# Mutating a nanobody against a GntR-type helix-turn-helix protein

A phenylalanine in a loop of the target sits among the residues of this binding site, with an alanine and a proline extending its nonpolar surface and acidic side chains nearby. The target is an HTH gntR-type domain-containing protein from Bacillota, possibly a single domain of it.

Target sequence: MVMKLDFASATPIYQQIRDQIVQAVADGAFTDGDRLPTIRALASEAGINTMTVNKAYQLLKQEGYIITDRRNGAIVQCASGKKKAVERKVGKELELLAAEAKIAGISQEEFLQMCRKAYGGHQA

Starting nanobody: QLQLVESGGGLVQAGGSMRLSCAASRNPVFPIMGWHRQAPGKQRELVAKIFLNNPTVADSVKGRFTISRDNTKNTVYLQMNSLKVEDTAVYYCAAYYLLEGEFYWGQGTQVTVSS

Computed backbone of the complex, before any changes:
Amino acid sequence: MVMKLDFASATPIYQQIRDQIVQAVADGAFTDGDRLPTIRALASEAGINTMTVNKAYQLLKQEGYIITDRRNGAIVQCASGKKKAVERKVGKELELLAAEAKIAGISQEEFLQMCRKAYGGHQA
Amino acid sequence: QLQLVESGGGLVQAGGSMRLSCAASRNPVFPIMGWHRQAPGKQRELVAKIFLNNPTVADSVKGRFTISRDNTKNTVYLQMNSLKVEDTAVYYCAAYYLLEGEFYWGQGTQVTVSS
């Protein structure tokens, strides 16, 4: 089993790992209380440095997507303990996306439909 | 296209055991693989899943069902022990591949537990 990372991408490897895990949680493939692999197991499977995986897990913890537990390692946390911070981040990014959409002539209704589609994700 | 092939279903007496197998047609990166079941008139529910070597088992079957993965193959197994009539359902293999961001489902295999 080999994790496929794009080493040629401008996106750092730890960011790619973080993004893939967030998407899996959003899609319901990881659910609340699921245990992630240890840093060493994931690094070995992906063929990368343990420090890189550690950085990805630290980002996930900081953003509220996982918690650490001494006995169980990294545990997925679907319930938001960081809702206000996420609202602020998403709000700022959304303002810029909306401005770009307006410049391109995308109507508010069209933009809202784009948001609905994106929010739907990849459900089981 | 990824295909999931289940095998091992059938008829079994209550208290008995059965093992299901699910083979994936290719080895994409980082599969979360597992089993869901759907009894007649009920919603499909998760039974067990495994990511690398980290299993999750539904409370309703904990202690009776075990999921495992063959690290040399794209195959997962569901060992079902101490079977009860309420375990009767169609069992579906499911996979989610992180880089593809999509769920894949097998066609299902019937498990019938008779009293």

All structures are predictions, and each outcome reflects a model's scoring of the interface, not a measurement. Numbering is sequential along each chain. Every mutation is in the binder, and each variant is built from and compared with the reference, the best design so far.

## 1. F51Y+F103I

In CDR2, Phe51 rests against target Phe30 and Pro37, while Phe103 in CDR3 covers target Asp27, Ala29, Gln123 and Ala124. The modelled interface deteriorates, and the variant cannot be placed reliably. A hydroxyl on a nonpolar patch or the loss of a ring could be responsible.

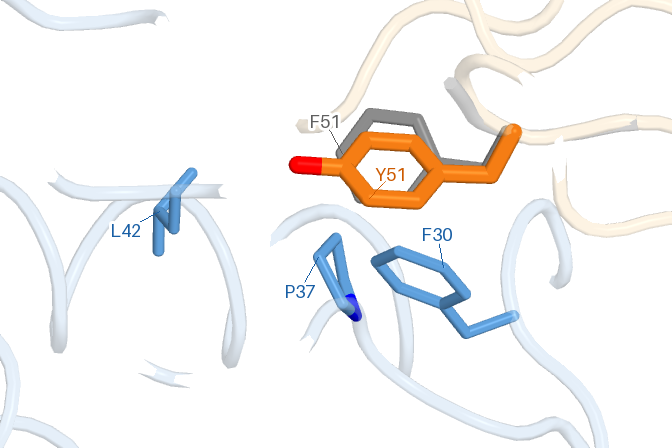
F51Y laid onto the reference pose, with the old side chain gray, the new one orange, and target Phe30, Pro37 and Leu42 blue. Each close-up shows one of several predicted models, with close polar atoms joined by dashes; the text follows the consensus of the predictions, so the two can differ.

## 2. G101S+F103W

The backbone of CDR3 Gly101 hydrogen-bonds to target His122, and Phe103 makes only packing contacts. This variant is superior by the score and becomes the reference.

Ser101 keeps the bond and also leans on His122. Trp103 hydrogen-bonds to the backbone of target Asp27 and His122 and lies over Gly28, Ala29, Gln123 and Ala124. The indole's broader surface and NH donor plausibly help, although serine may share the credit.

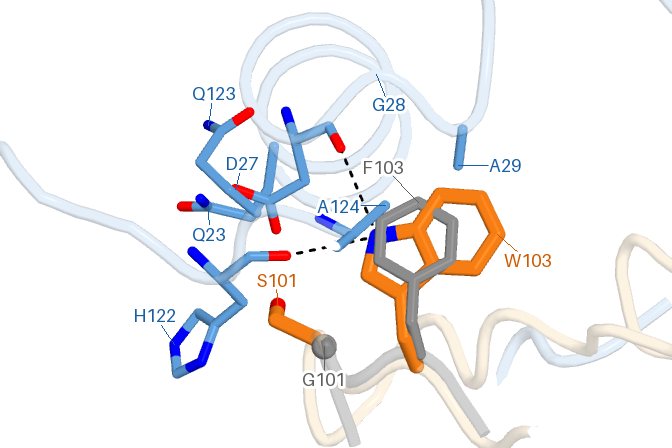
G101S+F103W beside target Asp27, Gly28, Ala29 and His122 to Ala124.

## 3. V29A+W103N

Val29 in CDR1 touches target Val2, and Trp103 bridges the target's Asp27 region and its C-terminal tail. The pair is predicted to be very harmful. No dependable pose emerges, perhaps because both replacements remove nonpolar surface.

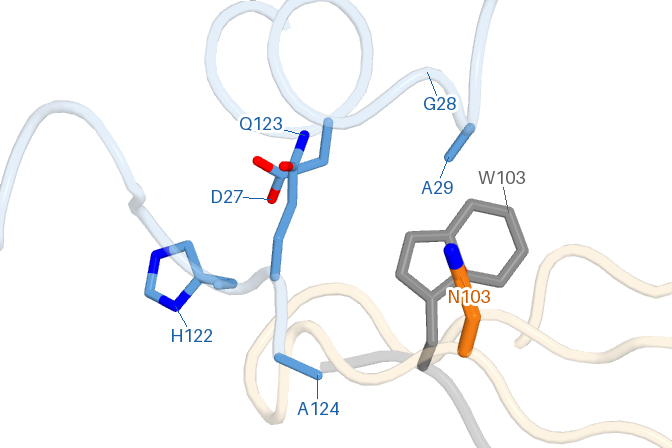
W103N with target Asp27, Ala29, His122 and Ala124.

## 4. F51I+N54I+W103H

Phe51 contacts target Phe30 and Pro37, Asn54 grazes target Arg35 to Pro37, and Trp103 bonds to the target backbone. A weaker binder is expected, and its placement is uncertain. Isoleucine and histidine may cover less than the rings they replace, but the effects cannot be separated.

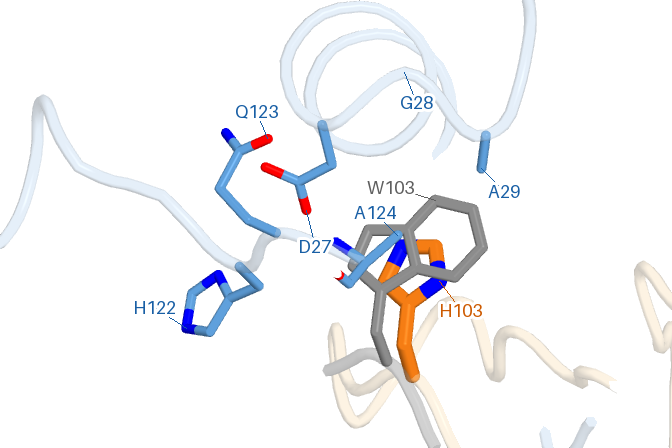
W103H near target Asp27, Gly28, Ala29 and His122.

## 5. F30L+W103N

The binder's Phe30, in CDR1, makes a backbone hydrogen bond with target Val2 and lies against Glu45, while Trp103 covers target Ala29 and the tail. The result is inferior by the score, with no trustworthy pose. Each variant lacking the new tryptophan has fallen back, which suggests that it matters, though it is never replaced alone.

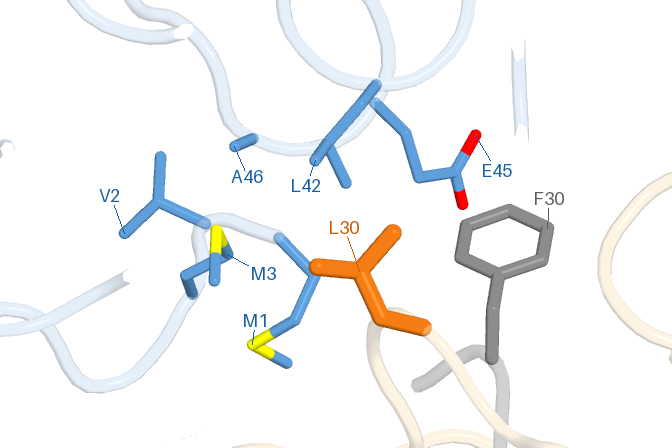
F30L among target Val2, Met3, Leu42 and Glu45.

## 6. V29L+Y96N

Val29 meets target Val2. Tyr96 in CDR3 sits against target Ala24, Asp27 and Ala29 and hydrogen-bonds to Asp27. The modelled interface deteriorates sharply, leaving the binder's position unresolved. Asparagine is probably too short to cover the alanines and reach the aspartate, though V29L may contribute.

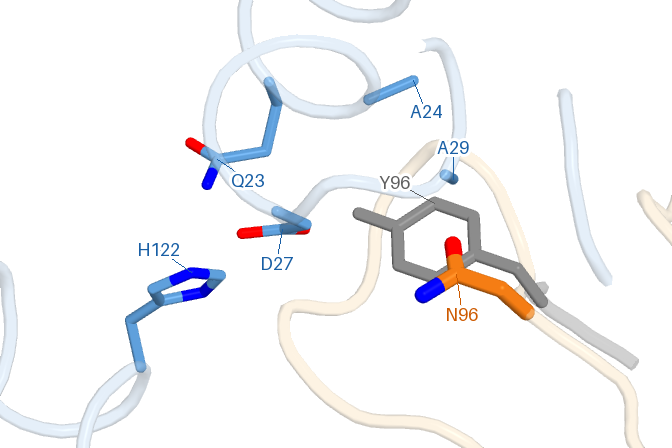
Y96N facing target Ala24, Asp27 and Ala29.

## 7. Y96N+L98T

Tyr96 bonds to target Asp27, and its CDR3 neighbour Leu98 touches target Gln20. This variant is expected to be a much weaker binder. Its contacts cannot be read reliably, but a repeated large loss with a different partner points to Y96N.

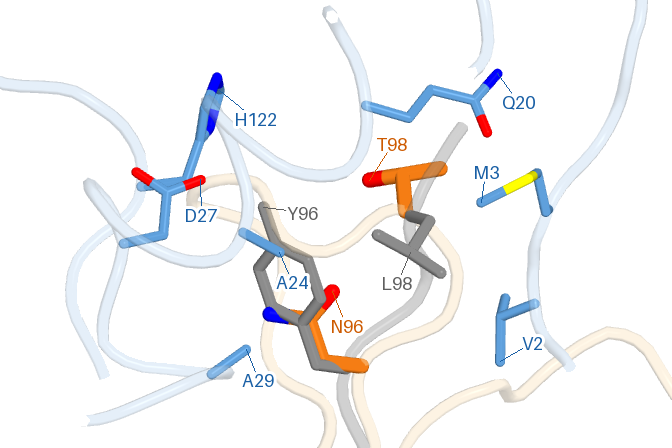
Y96N+L98T laid onto the reference pose, with target Gln20, Ala24, Asp27 and Ala29.

## 8. K49H+Y96L

Lys49 in CDR2 forms a salt bridge with target Asp34 and hydrogen-bonds to Thr31 and the Ala29 backbone. Tyr96 touches that same alanine. The combination is far inferior by the score and yields no credible pose. Leucine lacks tyrosine's hydroxyl, and histidine is shorter than lysine and mostly neutral, so both target aspartates may lose their partners.

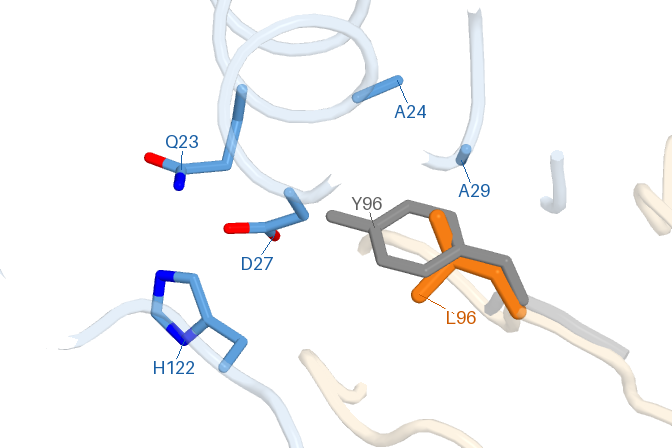
Y96L beside target Ala24, Asp27 and Ala29.

## 9. F30M+L99N

Binder Phe30 contacts target Val2 and Glu45, and Leu99 in CDR3 lies against target Lys4. The modelled interface improves greatly, and both mutations are carried forward.

Met30 now makes its backbone bond with target Met1, Asn99 stays against Lys4, and binder Phe51 gains contact with target Val2. Flexible methionine may let the target's N-terminus settle differently, while polar asparagine may suit the lysine's surroundings. Neither is isolated here.

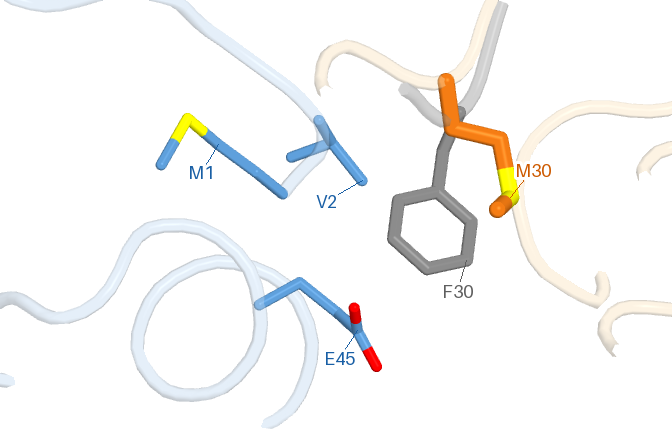
F30M with target Met1, Val2 and Glu45.

## 10. P28L+T56A+N99L

Pro28 in CDR1 brushes target Met1, Thr56 in CDR2 hydrogen-bonds to target Asp34, and Asn99 touches target Lys4. Together the mutations are predicted to be very harmful.

Leu28 finds no lasting contact, and Ala56 loses the hydrogen bond. Leu99 adds target Met3, and Met30 adds target Leu42. However, the bonds from Met30 to target Met1 and from Glu102 to target His122 disappear, as does Phe51's contact with Val2. The added packing apparently cannot repay these losses.

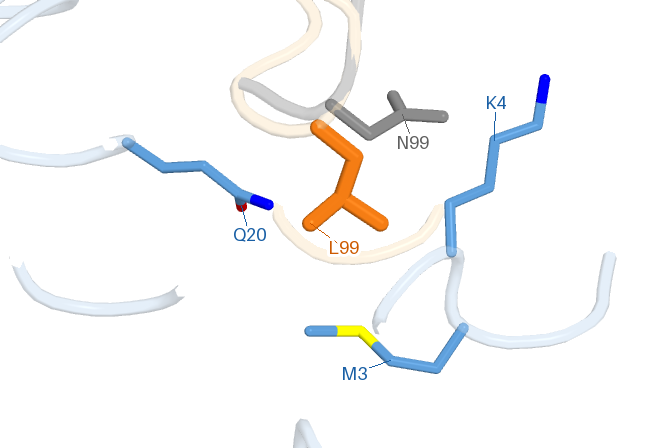
N99L near target Met3, Lys4 and Gln20.

## 11. I32V+N53E+N54V

Ile32 in CDR1 touches target Ala29 and Phe30. In CDR2, Asn53 has no consistent partner, and Asn54 bonds to the backbone of target Leu36. The variant is expected to be a stronger binder and becomes the reference.

Val32 retains only Phe30. Glu53 lies against target Pro37 and hydrogen-bonds to the Thr38 backbone, while Val54 trades the old bond for packing with target Arg35 and Pro37. Trp103 also picks up target Gly28 again. Fuller coverage of the Pro37 loop is a likely reason for the gain.

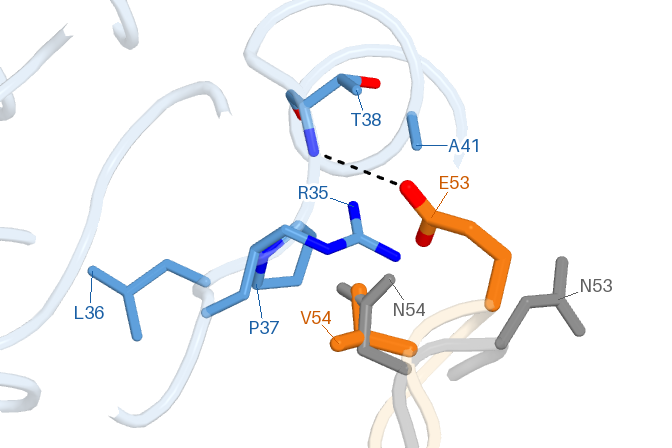
N53E+N54V along target Arg35, Leu36, Pro37 and Thr38.

## 12. P28L+V29N+N99L

Pro28 and Val29 skim the target's N-terminus, and Asn99 meets target Lys4. By the score, this variant is inferior.

Leu28 again lacks a stable partner, Asn29 bonds to the backbone of target Met1, and Leu99 adds target Met3. Met30 gains packing with target Val2 and Glu45 but loses its backbone bond to Met1. Variant 10 shares that loss along with P28L and N99L, so either mutation may disturb this arrangement.

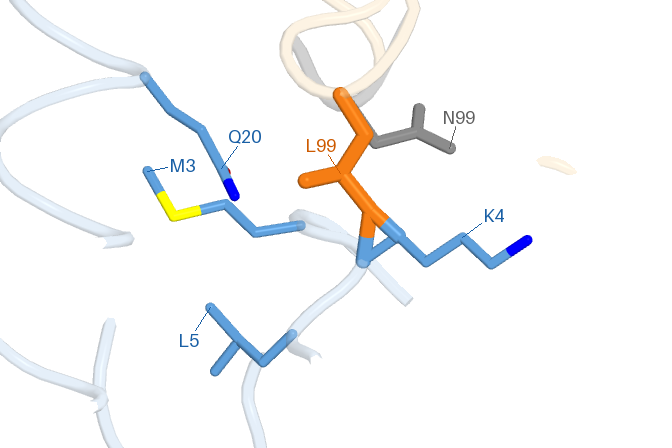
N99L with target Met3, Lys4, Leu5 and Gln20.

## 13. V29I+K49N+E53Y

Val29 lightly contacts target Met1 and Val2, Lys49 pairs with target Asp34, and Glu53 engages target Pro37 and Thr38. The modelled interface deteriorates.

Ile29 remains peripheral. Asn49 keeps the bond to the target's Ala29 backbone but loses the salt bridge, Tyr53 makes no persistent contact, and Glu102 loses its bond to target His122. The missing polar interactions probably account for the decline.

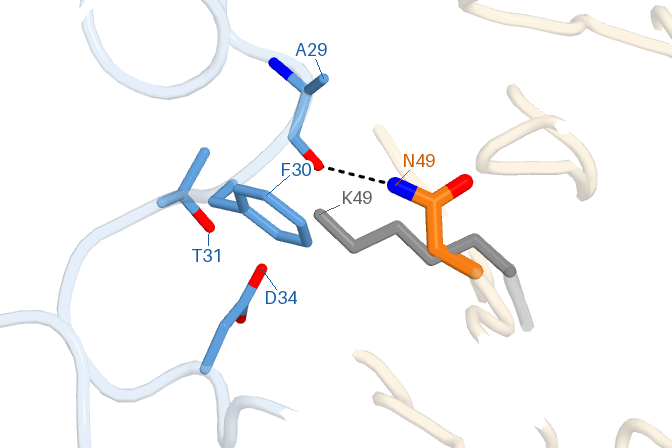
K49N beside target Ala29, Phe30, Thr31 and Asp34.

## 14. Y96I+N99K

Tyr96 spans target Ala24, Asp27 and Ala29, and Asn99 adjoins target Lys4. A much weaker binder is predicted, with no settled pose. Isoleucine cannot reproduce the tyrosine's hydrogen bond, and the new lysine may also repel Lys4.

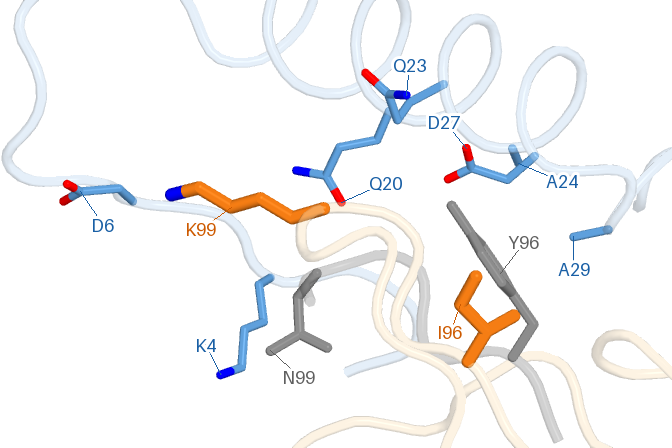
Y96I+N99K with target Lys4, Ala24, Asp27 and Ala29.

## 15. L52Q+Y96R

Leu52 in CDR2 nestles among target Val2, Pro37, Leu42 and Glu45, while Tyr96 bonds to target Asp27. The modelled interface deteriorates severely, and the new contacts are uncertain. Arginine could in principle pair with Asp27 but may fit the alanines poorly, and glutamine brings polarity to a largely nonpolar spot.

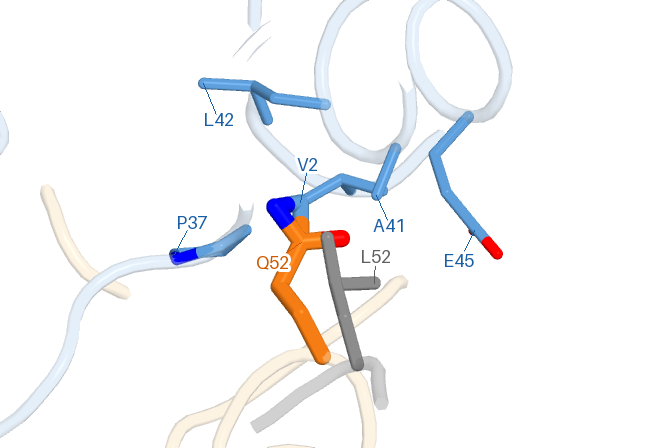
L52Q among target Val2, Pro37, Leu42 and Glu45.

## 16. L52V+T56A

Leu52 occupies the patch around target Pro37 and Leu42, and Thr56 now only grazes target Asp34. The pair is predicted to be harmless but brings no clear gain, so the reference stays.

Val52 keeps target Pro37 and Glu45 and exchanges Val2 and Leu42 for Ala41. Ala56 still grazes Asp34, and Met30 gains contact with Glu45. A smaller nonpolar residue seems sufficient at position 52, and the Thr56 hydroxyl appears dispensable in this background.

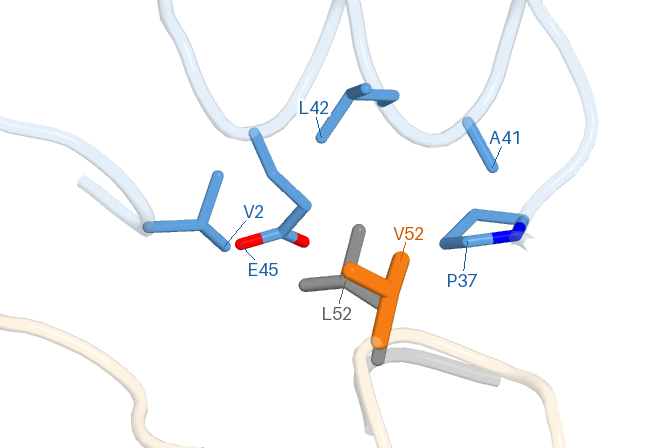
L52V near target Pro37, Ala41, Leu42 and Glu45.

## The best design and what the target favors

Variant 11 is the best overall and is far superior to the start by the score, with a confidently predicted interface. It carries F30M+I32V+N53E+N54V+L99N+G101S+F103W.

Final sequence: QLQLVESGGGLVQAGGSMRLSCAASRNPVMPVMGWHRQAPGKQRELVAKIFLEVPTVADSVKGRFTISRDNTKNTVYLQMNSLKVEDTAVYYCAAYYLNESEWYWGQGTQVTVSS

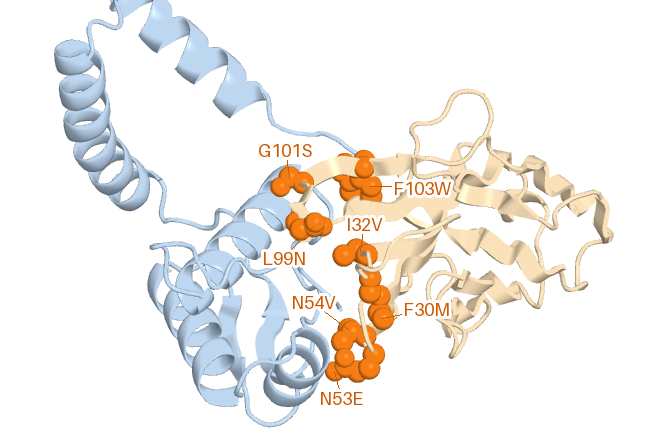
The final complex, with the target pale blue, the binder pale orange and side chains that differ from the start as orange spheres.

In CDR3, the predictions favor aromatic residues that can also donate a hydrogen bond: Tyr96 against target Ala24, Asp27 and Ala29, and Trp103 between that region and the target's tail. Binder Ser101 and Glu102 add bonds to target His122.

In CDR2, they favor a positive Lys49 opposite target Asp34, nonpolar residues at 51, 52 and 54 around target Pro37, and Glu53 reaching the Thr38 backbone. Binder Val32 and Phe51 cover the target's Phe30. At the target's N-terminus, the preferred binder combination is Pro28, Met30 and Asn99.

The predictions argue most consistently against replacing Tyr96. They also disfavor shrinking Trp103, removing the charge at 49, and placing leucines at 28 and 99 together. Because every variant combines mutations, these preferences for individual positions remain inferences.